A nanobody against an actinomycete DUF1036 protein

The surface this nanobody covers on its target, a DUF1036 domain-containing protein from Actinomycetes, is made of beta strands, neighbouring loops and a little helix. All structures, gains, losses and ties described here are estimated by computation rather than measured.

Target sequence: MQLHFRNNYGPRIWVSIMYYDPGCSAYGSPWATRGWWTIDYGGQAYVLNTNNRYAYFYAEAANGAVWAGQYGPIYVPQNAFNLCQNIGQTGARIVGLREVYIPSDVHTVNLT

Starting nanobody: EVQLVESGGGLVQAGGSLRLSCVASGIDIRYLMMAWYRQPPGNERDWVATIFGRSIHYADSVKGRFTVSRDNAKNTLYLQMNSLEPEDTATYYCWDNLHNIWGQGTLVTVSS

Co-folded model of the target and the binder:
Amino acid sequence: MQLHFRNNYGPRIWVSIMYYDPGCSAYGSPWATRGWWTIDYGGQAYVLNTNNRYAYFYAEAANGAVWAGQYGPIYVPQNAFNLCQNIGQTGARIVGLREVYIPSDVHTVNLT
Amino acid sequence: EVQLVESGGGLVQAGGSLRLSCVASGIDIRYLMMAWYRQPPGNERDWVATIFGRSIHYADSVKGRFTVSRDNAKNTLYLQMNSLEPEDTATYYCWDNLHNIWGQGTLVTVSS
């Protein structure tokens, strides 16, 4: 199943995700974090191919808007990252995640 | 202050069942990544299962025999253990990923 994000909001958006990665079990849980995808207005990013119906995301826009939720929270570094959940980075900021249900082989979250 | 307290361990015959509880305080476990681990006598702590949001994942050794659930109103994580084998003998711990906090453990002894 594919997960995509689309910028239907306006200003540039950066997206980070938390997703199921069974390879991360060696580090204490089967979950990973990854960011950032940069999405300009009208653009779309393919961020994940997964067998898990649930993934989690955080997004922020250049004008200060955020898409956040109660899940996690997770640490997100300023630079691009892909980490197993239990290997956080010093100095990264903490953000809350939204839950996404992936109902089909290709699912797009429209950021508005 | 965050605290996890496991209970429900004991002595059980092979083929039997137990339900373990992990009562959390100081945190809302609904949105957290929580896990069960076990430490067999004289061995390292092994991952058993993880719950995050609606996603639940199990180690191969327990799949089909163990079930994780969460009661959000009681802020309690459960591990239902069925078809117990002597190899399941261990101290069982619950774990909170965000704070990296463990409970004190509850001992499960499975006799043949």

Residues are numbered sequentially along each chain, with no antibody numbering scheme. Each candidate is made from the baseline, the best design so far, and compared with it.

The first candidate carries R54H in the binder's CDR2. The starting design has no reliable placement on the target, so R54 has no contacts to describe. The candidate is predicted to bind better and becomes the baseline. H54 rests against target Y54 and E99, hydrogen-bonding to E99 through both side chain and backbone. Arginine could also pair with a glutamate, so the advantage may lie in the fit of the compact ring.

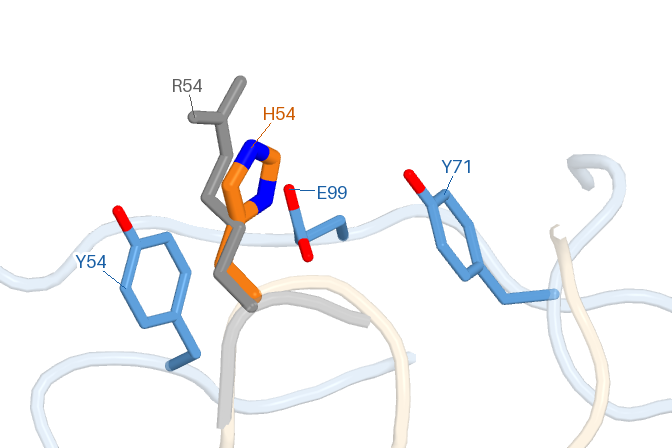
R54H beside target Y54, Y71 and E99, with the old side chain gray, the new one orange and target residues blue. The close-ups each come from a single predicted structure, whose polar contacts are dashed; a bond that most other predictions lack is treated as absent in the text.

The next candidate combines T50M and H54F in CDR2, where T50 touches target P30 and H54 holds Y54 and E99. It is far less likely to bind, by the model, and has no dependable pose. Phenylalanine cannot make histidine's side-chain hydrogen bond, and methionine may crowd P30, but the two effects cannot be separated.

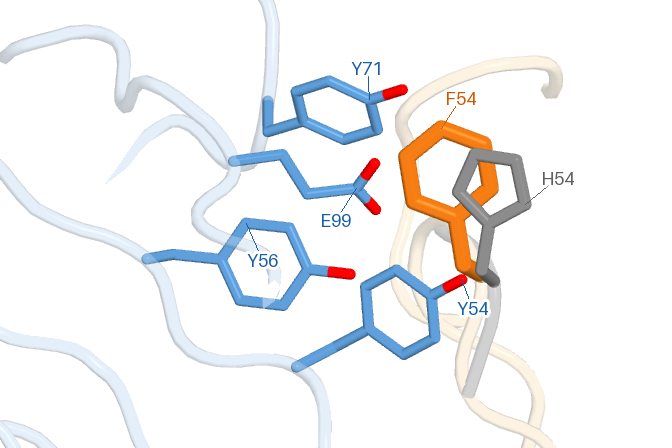
H54F laid onto the earlier pose, with target Y54, Y56, Y71 and E99.

N97R replaces a CDR3 asparagine that has no lasting contact with the target. The edit is predicted to be harmful, and the binder's placement becomes uncertain. Lost contacts at this position cannot explain that; the long, charged side chain may be hard to accommodate.

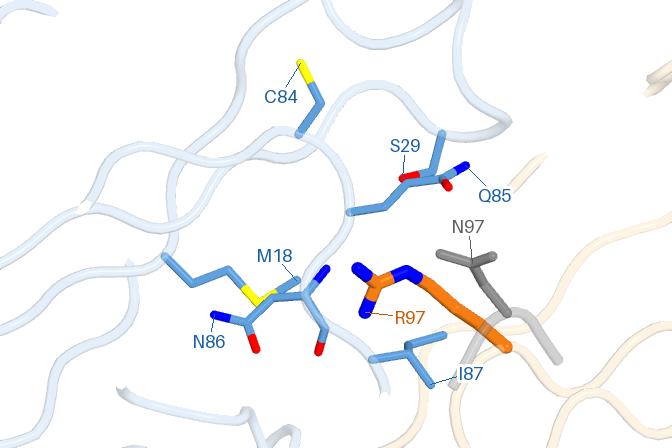
N97R with target M18, S29 and C84 through I87.

Y31R in CDR1 and F52I in CDR2 come together. Binder Y31 hydrogen-bonds to target Q70, lies against Q70 and Y71, and pairs its backbone with that of G72. Binder F52 sits among target M18, W31, Y56, Y71 and G72, with a backbone hydrogen bond to Y56. The pair is predicted to bind worse, and no clear pose emerges. Both edits remove a well-engaged aromatic ring, so either could be responsible.

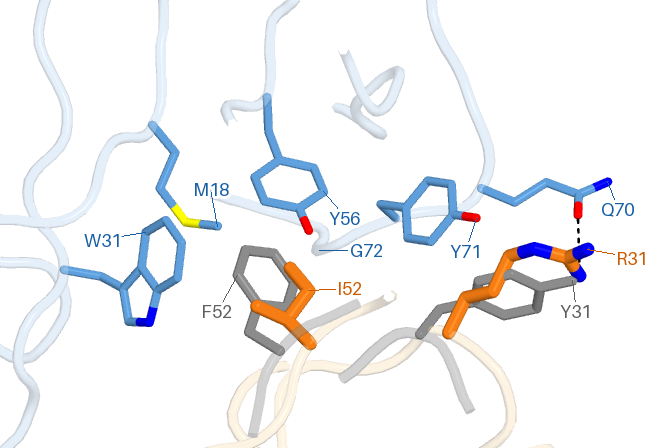
F52I and Y31R with target M18, W31, Y56, Q70, Y71 and G72.

Another pair is M33L in CDR1 and H57N in CDR2. M33 touches target M18, S29 and W31, while H57 touches Y20. This candidate is more likely to bind, by the model, and both edits enter the baseline. L33 keeps only W31, and N57 still meets Y20. No added contact explains the gain. More compact side chains may seat better here, though neither edit can be credited alone.

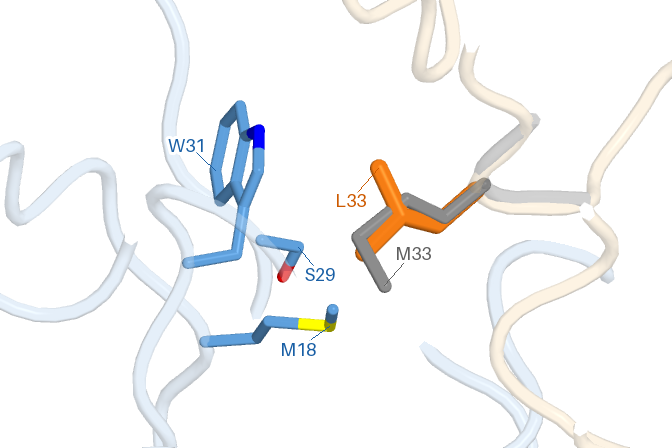
M33L with target M18, S29 and W31.

G53P alters a CDR2 glycine that only grazes target Y56, Y71 and E99. The edit is predicted to be very harmful, leaving no settled pose. Proline adds bulk and restricts the backbone, which probably distorts the loop between binder F52 and H54.

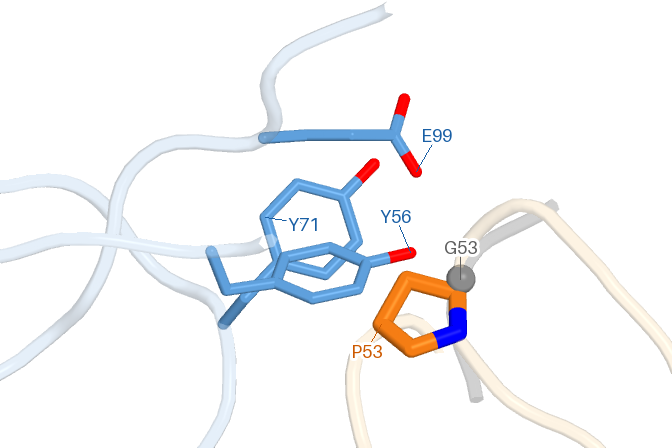
G53P laid onto the earlier pose, with target Y56, Y71 and E99.

F52Q puts an amide in place of the ring lodged among target M18, W31, Y56, Y71 and G72. Predicted binding is much worse, and the model cannot place the binder reliably. This largely aromatic, nonpolar site probably needs a broad hydrophobic face, which a flexible polar side chain cannot supply.

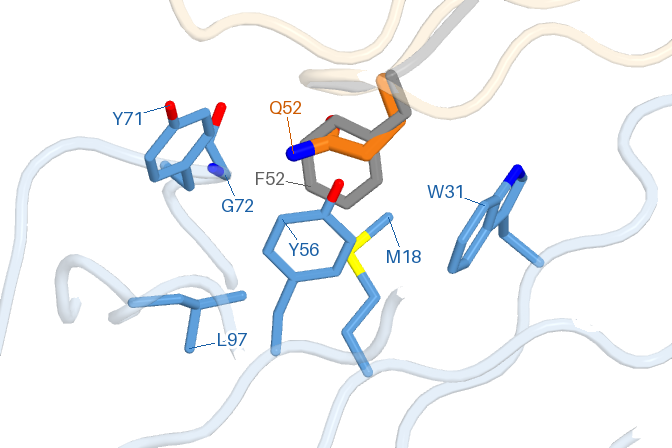
F52Q with target M18, W31, Y56, Y71, G72 and L97.

In CDR3, L98F changes a leucine that touches only target P73. The candidate is far more likely to bind, by the model, and becomes the baseline. F98 keeps P73 and extends to Y75 and I94, while the binder's framework W47 gains contact with target S25. The larger, flat ring appears to cover a hydrophobic patch that leucine only partly reaches.

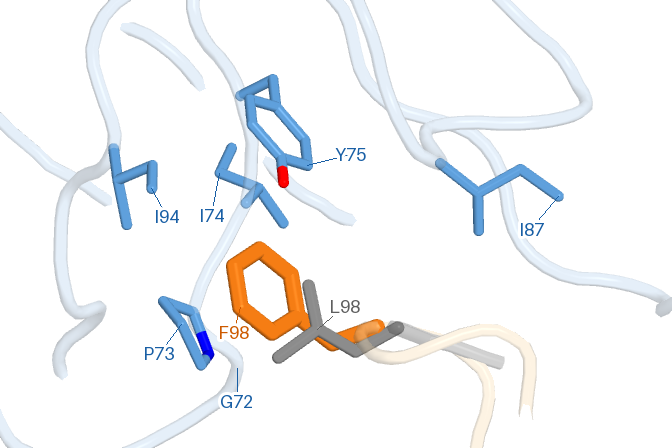
L98F with target G72, P73, I74, Y75, I87 and I94.

L33Y enlarges the CDR1 residue resting on target W31. The result is predicted to bind much worse. Yet Y33 touches M18 as well as W31 and hydrogen-bonds to S29, and binder N57 gains a hydrogen bond to W31. These contacts do not explain the loss. The rigid ring may be too bulky for a space that accepts leucine or methionine.

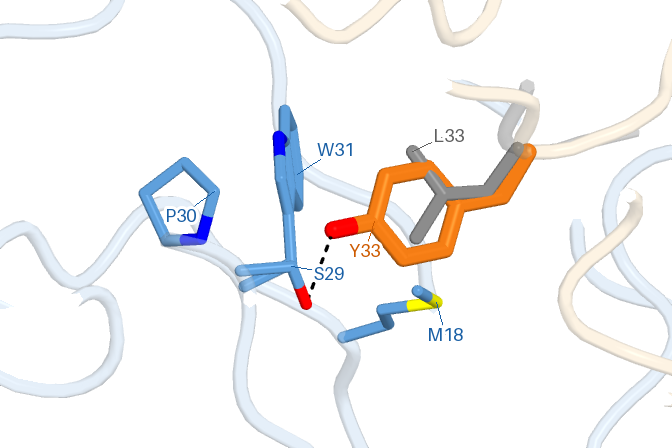
L33Y with target M18, S29, P30 and W31.

N57W replaces the small CDR2 amide that lies against target Y20. This edit is predicted to be strongly harmful. W57 hydrogen-bonds to Y20 and spreads over Y20, P30 and W31, but binder W47 loses target S25 and P30, and F52 loses its backbone bond to Y56. The indole seems to win local contact by displacing the rest of the binder.

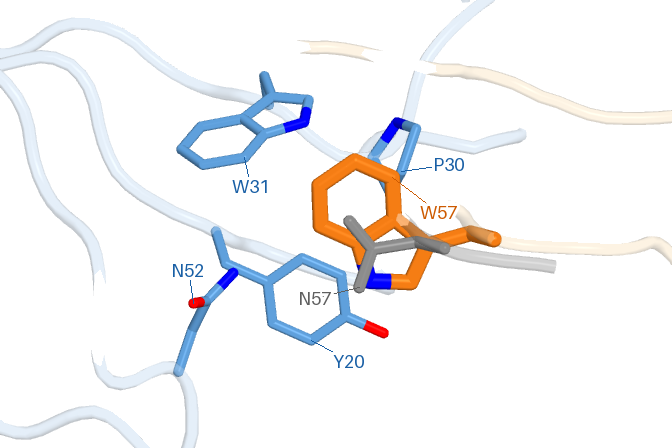
N57W with target Y20, P30, W31 and N52.

H54K and F98L are tried together, changing the histidine at target Y54 and E99 and the ring on P73, Y75 and I94. The candidate is much less likely to bind, by the model. K54 keeps both neighbours and the backbone bond, and forms a salt bridge with E99, while L98 reaches only P73. Undoing L98F could account for the whole loss, so the value of lysine remains open.

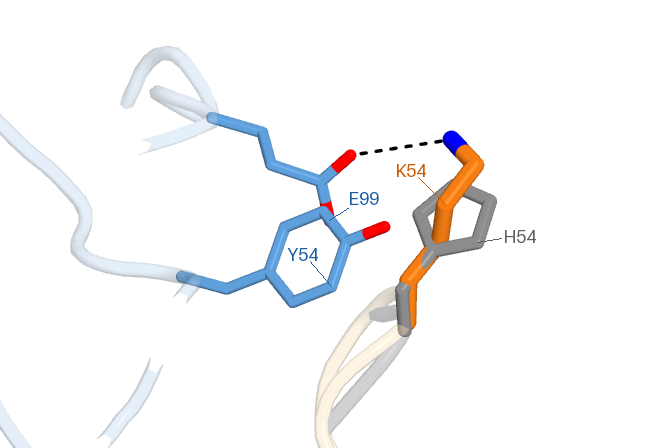
H54K with target Y54 and E99.

Y31F removes the hydroxyl from the binder tyrosine that hydrogen-bonds to target Q70, lies on Q70 and Y71, and pairs with the G72 backbone. The edit is predicted to be harmless but no real gain, and the baseline keeps Y31. F31 retains everything except the hydrogen bond to Q70, which suggests that bond contributes little.

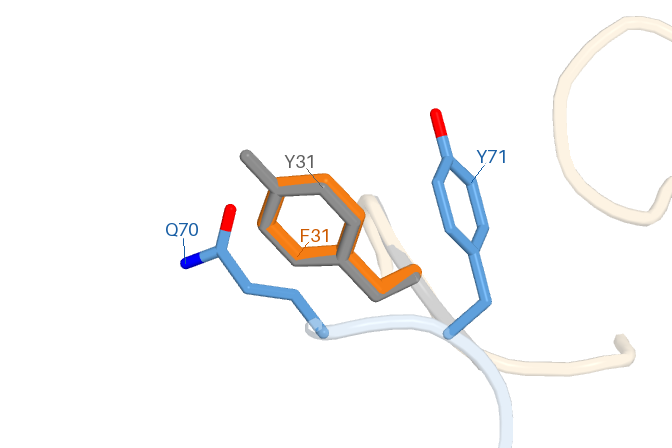
Y31F with target Q70 and Y71.

Y31W puts a larger ring at the same site, in place of the tyrosine meeting target Q70, Y71 and G72. It is predicted to bind about as well, and the baseline is unchanged. W31 of this candidate makes the same contacts as phenylalanine. The site seems content with any of these aromatic faces and the backbone pairing.

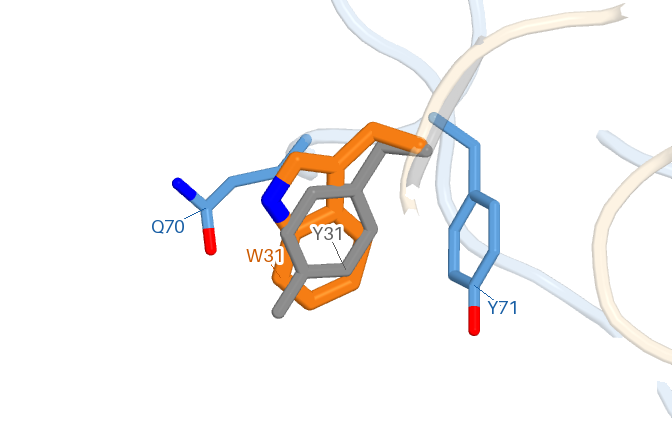
Y31W with target Q70 and Y71.

N97R is tried on the present baseline, where N97 lightly brushes target M18 and I87. The candidate is predicted to bind worse. R97 hydrogen-bonds to the backbone of target C84, binder L33 picks up S29, and N57 picks up P30. However, F52 loses its backbone bond to Y56, and H54 loses its backbone bond and close packing with E99. Accommodating arginine appears to pull CDR2 away from more valuable contacts.

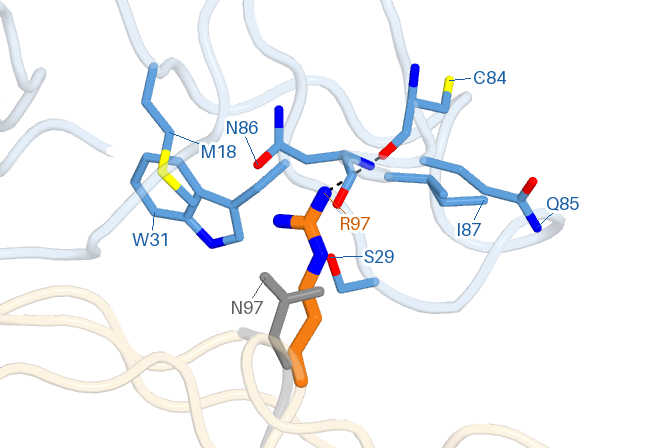
N97R with target M18, S29, W31 and C84 through I87.

S55G strips the side chain from a CDR2 serine that touches target W31 and hydrogen-bonds to target N52. The model finds this candidate less likely to bind. G55 loses both interactions and only skims Y54 and Y56. The missing hydroxyl and a looser loop are both plausible causes.

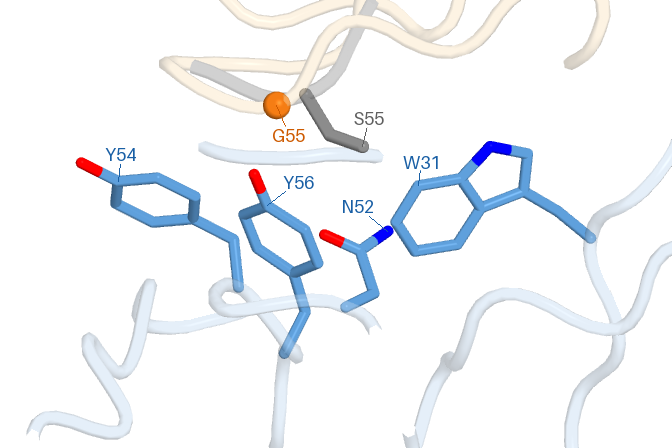
S55G with target W31, N52, Y54 and Y56.

H54L swaps the histidine that touches target Y54 and hydrogen-bonds to E99 for a nonpolar residue of similar size. Binding is predicted to be far worse, with no trustworthy pose. Leucine offers the carboxylate no polar partner, so this single edit supports the inference that position 54 needs a well-fitting hydrogen-bond donor.

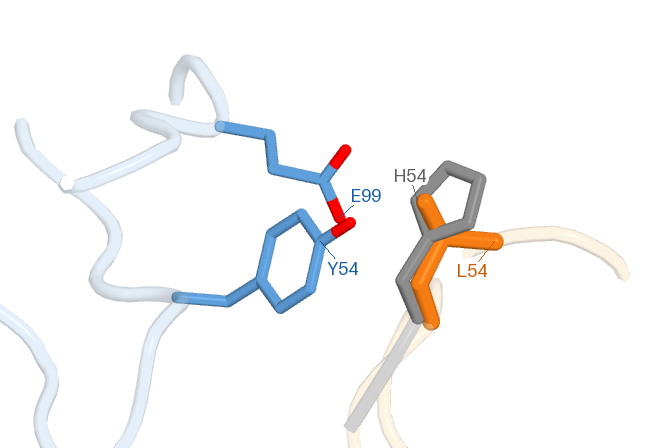
H54L laid onto the earlier pose, with target Y54 and E99.

N57I and F98V change the asparagine against target Y20 and the ring covering P73, Y75 and I94. Together they are predicted to be harmful. I57 adds P30 and W31 to its contact with Y20, while V98 keeps only P73. Uncovering Y75 and I94 is a likely cause, as with leucine, but the isoleucine's share is unknown.

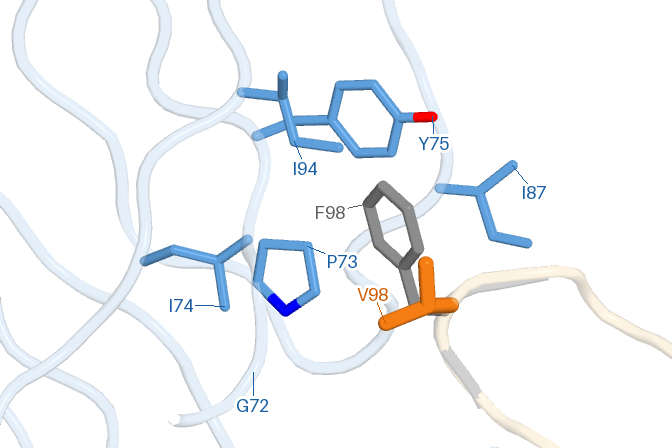
F98V with target G72, P73, I74, Y75, I87 and I94.

The best design overall carries R54H, M33L, H57N and L98F. It is predicted to bind far better than the start, and its interface is modelled with confidence.

Final nanobody: EVQLVESGGGLVQAGGSLRLSCVASGIDIRYLLMAWYRQPPGNERDWVATIFGHSINYADSVKGRFTVSRDNAKNTLYLQMNSLEPEDTATYYCWDNFHNIWGQGTLVTVSS

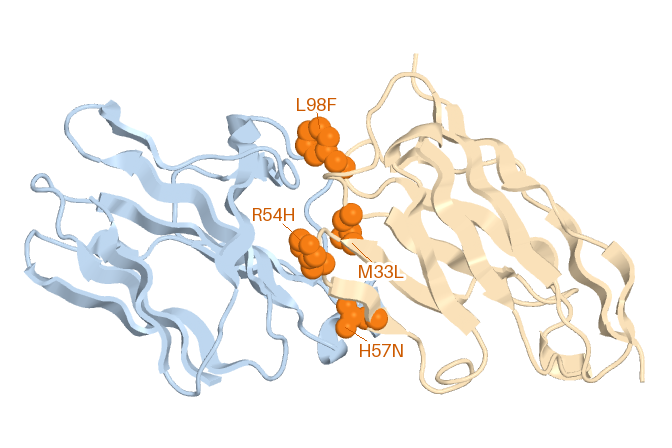
The final complex, with the target pale blue, the binder pale orange and side chains that differ from the start as orange spheres.

Against this target, the predictions favor two aromatic anchors on the binder: F52 among target M18, W31, Y56 and Y71, and F98 across P73, Y75 and I94. They also favor histidine at 54 as a polar partner for target E99, glycine at 53, and serine at 55 to reach target N52. At binder position 31, tyrosine, phenylalanine and tryptophan serve about equally against Q70 and Y71. Modest side chains suit 33 and 57, where leucine and asparagine help as a pair. Binder Y37, W47, T50 and W95 cover the target stretch from S25 to P30, and N100 touches I87, though none is tested alone.

The predictions disfavor a polar amide at 52, proline at 53, a nonpolar residue at 54, smaller aliphatic residues at 98, large rings at 33 or 57, and arginine at 97. Added contact is favored where it covers the hydrophobic patch beside P73, and disfavored where it comes at the expense of CDR2's hold on target Y56 and E99.